# Mutating a minibinder against the acetyltransferase YdaF

The target was the putative ribosomal N-acetyltransferase YdaF from the Terrabacteria group.

Target sequence: MIDEKEFPVIETKRLVLDRITTENQYTLFKYWSDEIVTKYMNIVPIKTIDEVKSMISFFNELFYKNEAVRWGIFRKEDNLLIGTCGFNSGLQEDSFIGRIGCDLYHEFWGKGFMKEALQNLIDYGFENFGVTRIEAYAMKENVNSERLLNKLGFTREGLLREHGIYKGELHDEYIFSVLKKEWK

Starting minibinder: MSERQRRLVDQYLLNAKVLADVYSHRIEEDGGQAEEYLEEFREDLRDAFLEFRRALREAIEEEARQ

All structures and outcomes below were computed, and none was confirmed by experiment.

## Round 1: E43Q+R46E

The double mutation E43Q+R46E raised predicted affinity and became the baseline. Both positions lay on the binder's second helix, and neither had a consistent contact with the target before or after. The pair made the binder more negative, but the contacts did not explain the gain, and neither mutation could be credited alone.

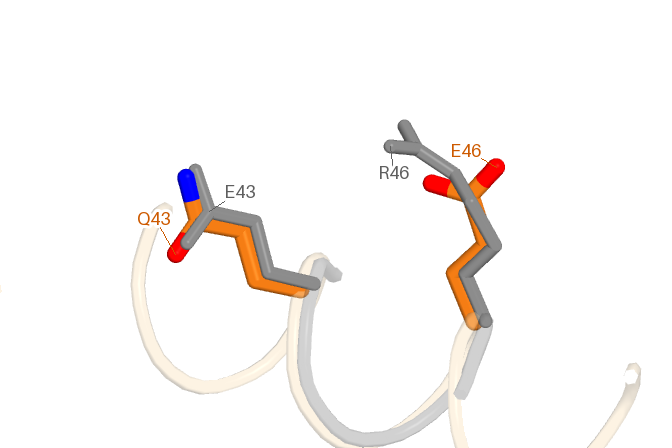
E43Q+R46E, with old side chains in gray and new ones in orange; target residues, blue in close-ups, were too distant to draw here. The close-ups each come from a single predicted structure, whose polar contacts are dashed; only those that persist from model to model count as bonds in the text.

## Round 2: L19I+R26N

With L19I+R26N, both on the first helix, predicted affinity was far lower, and the pair was discarded. In the baseline, binder L19 rested against target Y26 and F29. Binder R26 lay against target F29 and K47 and hydrogen-bonded to the backbone of I46 and K47.

The variant could not be placed reliably on the target. Asparagine was probably too short to reach that backbone, and the branching of isoleucine may have suited the aromatic surface less well, but the two effects could not be separated.

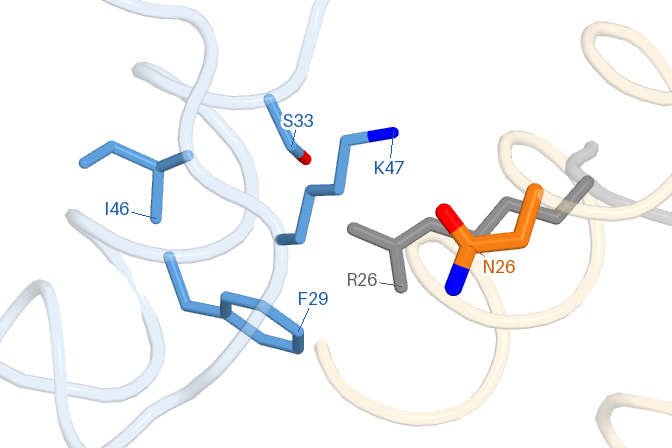
R26N, laid onto the earlier design's pose, with target F29, S33, I46 and K47.

## Round 3: N15H

Predicted affinity fell sharply with N15H, so asparagine stayed. Binder N15, on the first helix, had sat against target Y26, whereas the histidine variant had no trustworthy binding arrangement. One plausible reading was that an imidazole ring needed more room than this spot offered.

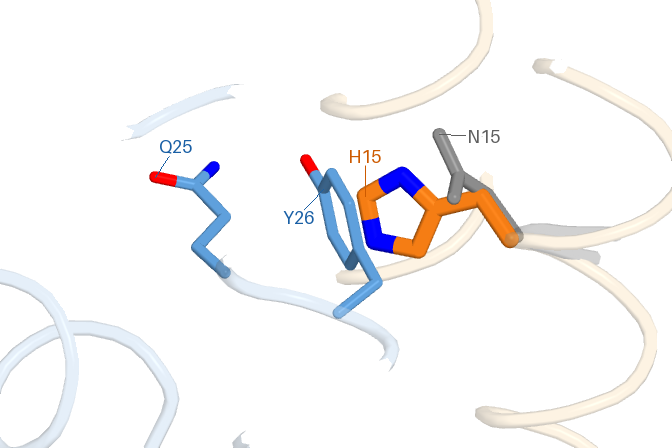
N15H, superimposed on the earlier design's pose, beside target Q25 and Y26.

## Round 4: D21T+R26Y

D21T+R26Y gave a much lower predicted affinity and was dropped. On the first helix, binder D21 had lain against target K30 and formed a salt bridge with it. The variant's placement was uncertain, leaving only chemical inference: neutral threonine could not keep the salt bridge, and tyrosine was unlikely to reproduce the arginine's hydrogen bonds to the target loop at I46 and K47. Either loss could have mattered.

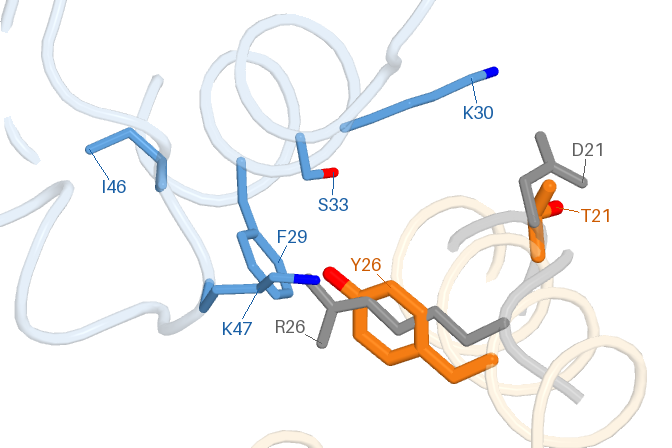
D21T+R26Y with target F29, K30, S33, I46 and K47.

## Round 5: A48L

The second-helix mutation A48L lowered predicted affinity, leaving the baseline as it was. Binder A48 had touched target Y26 and hydrogen-bonded to it through its own backbone. Leucine still touched the tyrosine, but the hydrogen bond disappeared, as did the packing of binder D21 against target K30. The larger side chain may have nudged the two surfaces apart.

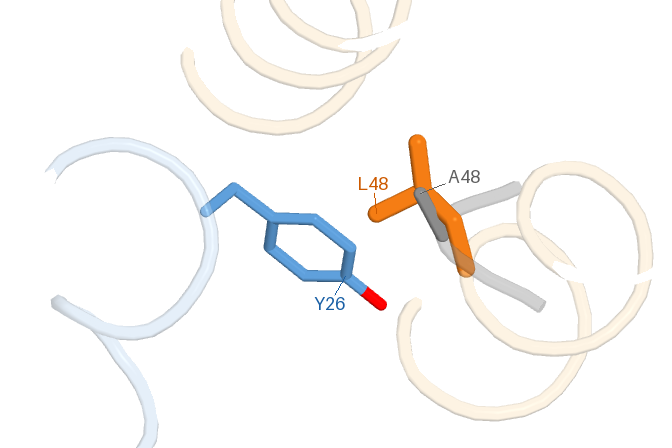
A48L beside target Y26.

## Round 6: N15R

For N15R, predicted affinity was far below the baseline, and the mutation was set aside. Where asparagine had fitted against target Y26, arginine yielded no dependable model of the complex. Histidine and arginine differ in shape and usual charge, yet both are larger than asparagine, which suggested limited space at binder position 15.

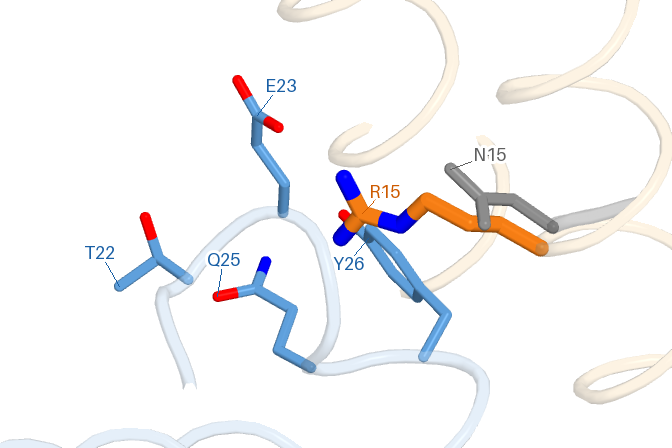
N15R, laid onto the earlier design's pose, with target T22, E23, Q25 and Y26.

## Round 7: V18F

V18F left predicted affinity essentially unchanged and was not adopted. Binder V18, on the first helix, had contacted target Y26 and K30. Phenylalanine kept those neighbours and also reached target T27, while binder D21 stopped packing against K30. The gain and the loss may have cancelled.

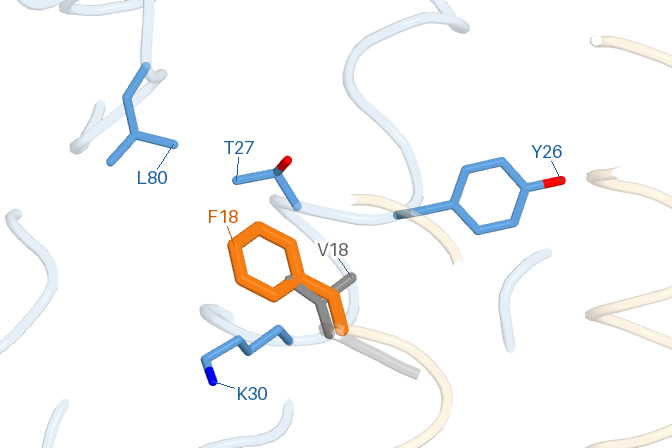
V18F among target Y26, T27, K30 and L80.

## Round 8: D44Y

Predicted affinity was higher with D44Y, which joined E43Q+R46E in the baseline. From the second helix, binder D44 had only grazed target Y26, F29 and I49. Tyrosine settled against F29 and I49 and hydrogen-bonded to the I49 backbone. It probably suited this patch because its ring could cover hydrophobic side chains while its hydroxyl met a polar backbone group.

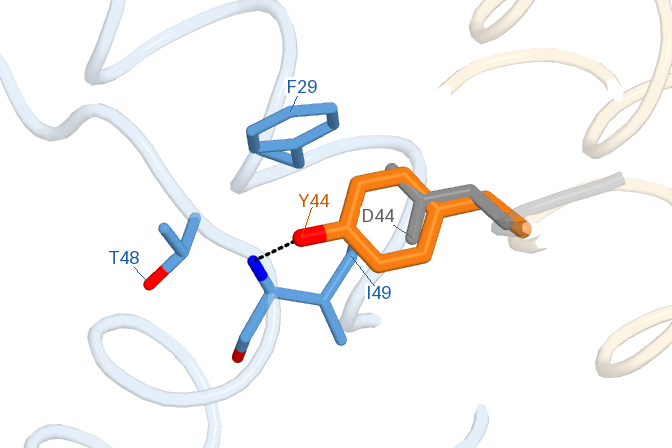
D44Y with target F29, T48 and I49.

## Round 9: D47L

D47L brought predicted affinity down and was not kept. This second-helix position only brushed target Y26, whether it held aspartate or leucine. The added hydrophobic surface found no new partner, and the contacts left the decline unexplained.

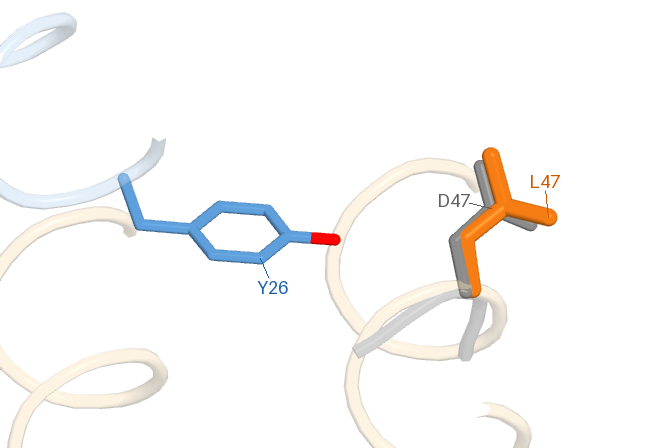
D47L near target Y26.

## Round 10: L50R

After L50R, predicted affinity was about the same, and the baseline retained leucine. Neither side chain made lasting contact with the target from this second-helix position, which probably explained why so large a chemical change mattered so little.

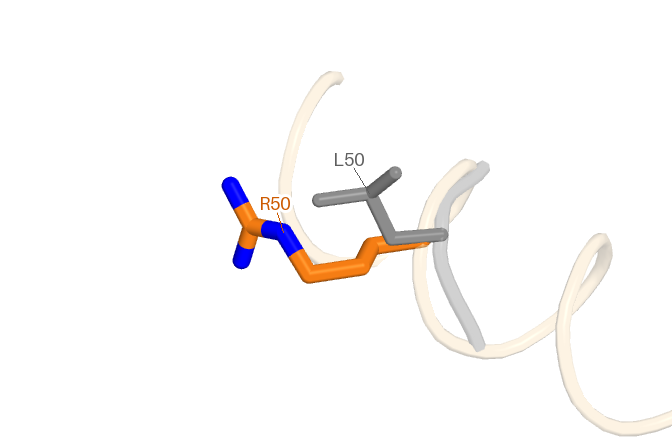
L50R, with no target residue near enough to be drawn.

## Round 11: V18E

V18E made no appreciable difference to predicted affinity, so valine remained. Glutamate preserved the contacts with target Y26 and K30, and it both touched and hydrogen-bonded to target T27. No salt bridge to K30 appeared from this position. The cost of pulling a charged group partly out of water may have offset the new bond.

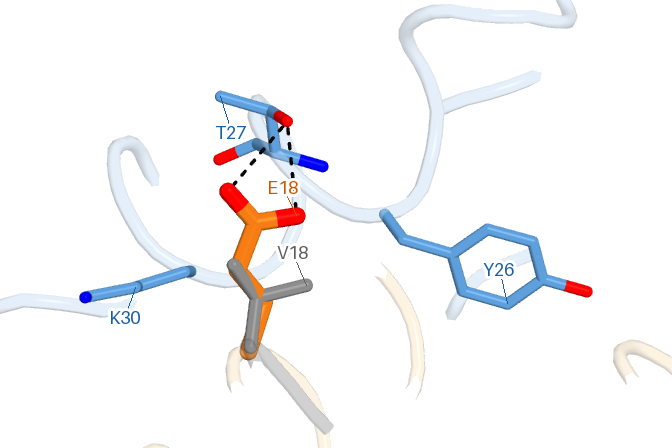
V18E with target Y26, T27 and K30.

## Round 12: V18N

V18N produced a higher predicted affinity and was carried forward. Asparagine gave up valine's contact with target Y26, stayed against K30 and formed a hydrogen bond to T27. Since glutamate had also bonded to T27 without a gain, that bond alone seemed an incomplete explanation. A compact, neutral amide may have made it at a lower cost.

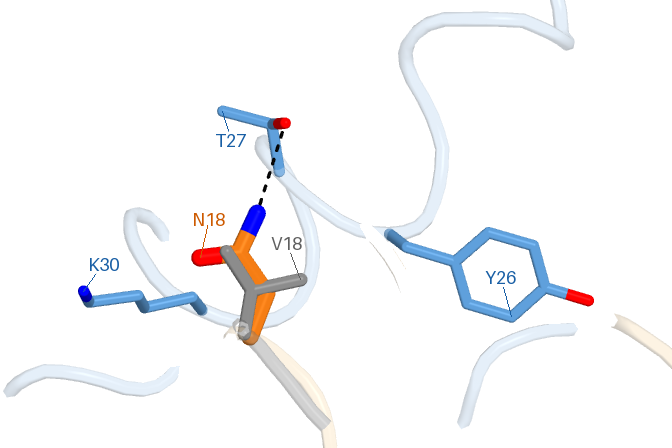
V18N with target Y26, T27 and K30.

## Round 13: V22Q

Predicted affinity was much lower with V22Q, and the baseline stood. Binder V22, on the first helix, had nestled against target F29 and K30. Glutamine kept only F29, and binder R26 lost its hydrogen bond to the backbone of target I46. The longer, polar side chain apparently fitted poorly and disturbed the arginine one helical turn away.

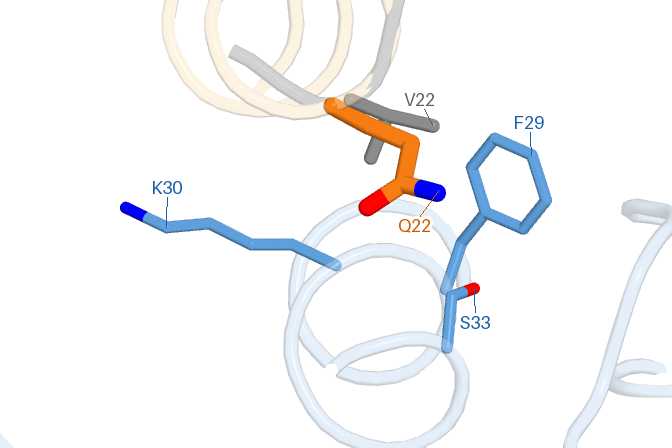
V22Q beside target F29, K30 and S33.

## Round 14: N18F

With N18F, predicted affinity dropped, so asparagine was retained. Phenylalanine lay against target T27 and K30 but lacked the hydrogen bond to T27, and binder L14 lost its contact with target L80. The result agreed with round 7: phenylalanine had only matched valine, which asparagine had since surpassed.

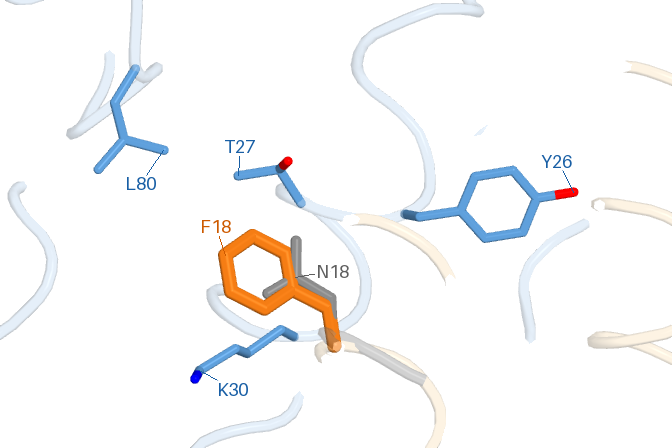
N18F among target Y26, T27, K30 and L80.

## Round 15: D21A+Y44R

D21A+Y44R lowered predicted affinity greatly, and neither mutation was kept. No convincing complex emerged. Alanine removed the carboxylate that had paired with target K30, while arginine replaced the ring that had covered target F29 and I49 with a flexible, charged chain. Both changes were plausibly harmful, but their shares were unknown.

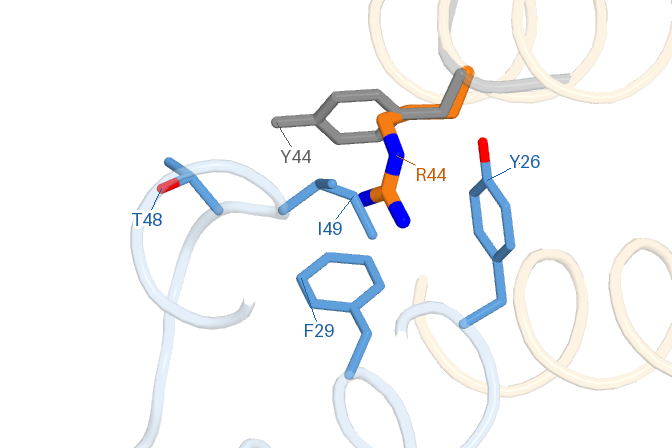
Y44R, overlaid on the earlier design's pose, with target Y26, F29, T48 and I49.

## Round 16: Q11Y+D21W

The first-helix pair Q11Y+D21W had lower predicted affinity than the baseline and was discarded. Binder Q11 had scarcely reached target E23, whereas tyrosine rested against it and hydrogen-bonded to the backbone of E23 and N24. Binder W21 contacted target K30 and D34, but the salt bridge was gone.

Elsewhere, binder R26 gained a hydrogen bond to target S33, and binder K17 was no longer close to the like charge of target K30. Losing the salt bridge may have outweighed these apparent gains, although neither mutation was tested alone.

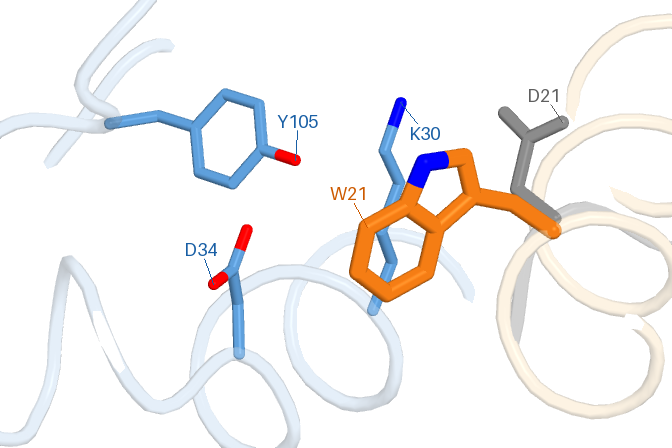
D21W with target K30, D34 and Y105.

## The final design: V18N+E43Q+D44Y+R46E

The best design was the baseline set in round 12, and its predicted affinity was far higher than that of the starting binder. Its interface was modelled with confidence.

Final minibinder: MSERQRRLVDQYLLNAKNLADVYSHRIEEDGGQAEEYLEEFRQYLEDAFLEFRRALREAIEEEARQ

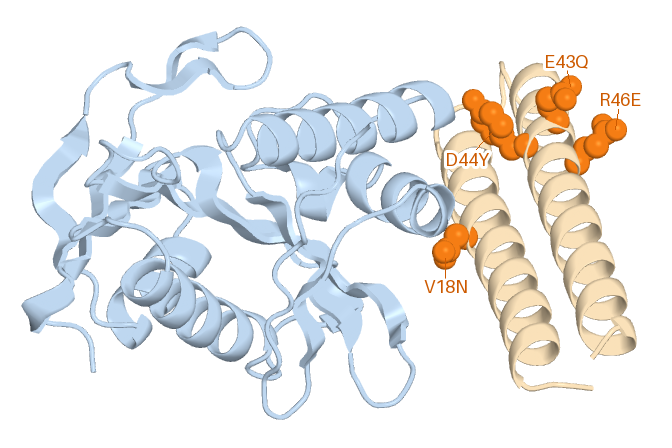
The whole final complex, with the target in pale blue, the binder in pale orange and the side chains changed by V18N+E43Q+D44Y+R46E as orange spheres.

## What the predictions favored against YdaF

The modelled interface centred on target Y26, F29 and K30. Binder L19, V22 and Y23 supplied hydrophobic packing there, with binder L14 against target L80 alongside. The predictions favored tyrosine at binder position 44, covering target F29 and I49 and bonding to the I49 backbone. At binder position 18 they favored a small, neutral hydrogen-bonding side chain facing target T27. E43Q+R46E helped as a pair, for no evident structural reason.

They also favored keeping binder D21 as an acidic partner for target K30, and binder R26 as a long hydrogen-bond donor to the target backbone at I46 and K47. That advice was less certain, because these positions were changed only in double mutations.

The changes to avoid were larger side chains at binder N15 and A48, a long polar one at V22, and leucine at D47. Extra bulk raised predicted affinity at position 44, where the original residue had fallen short of the target, but not where a compact residue already sat against it.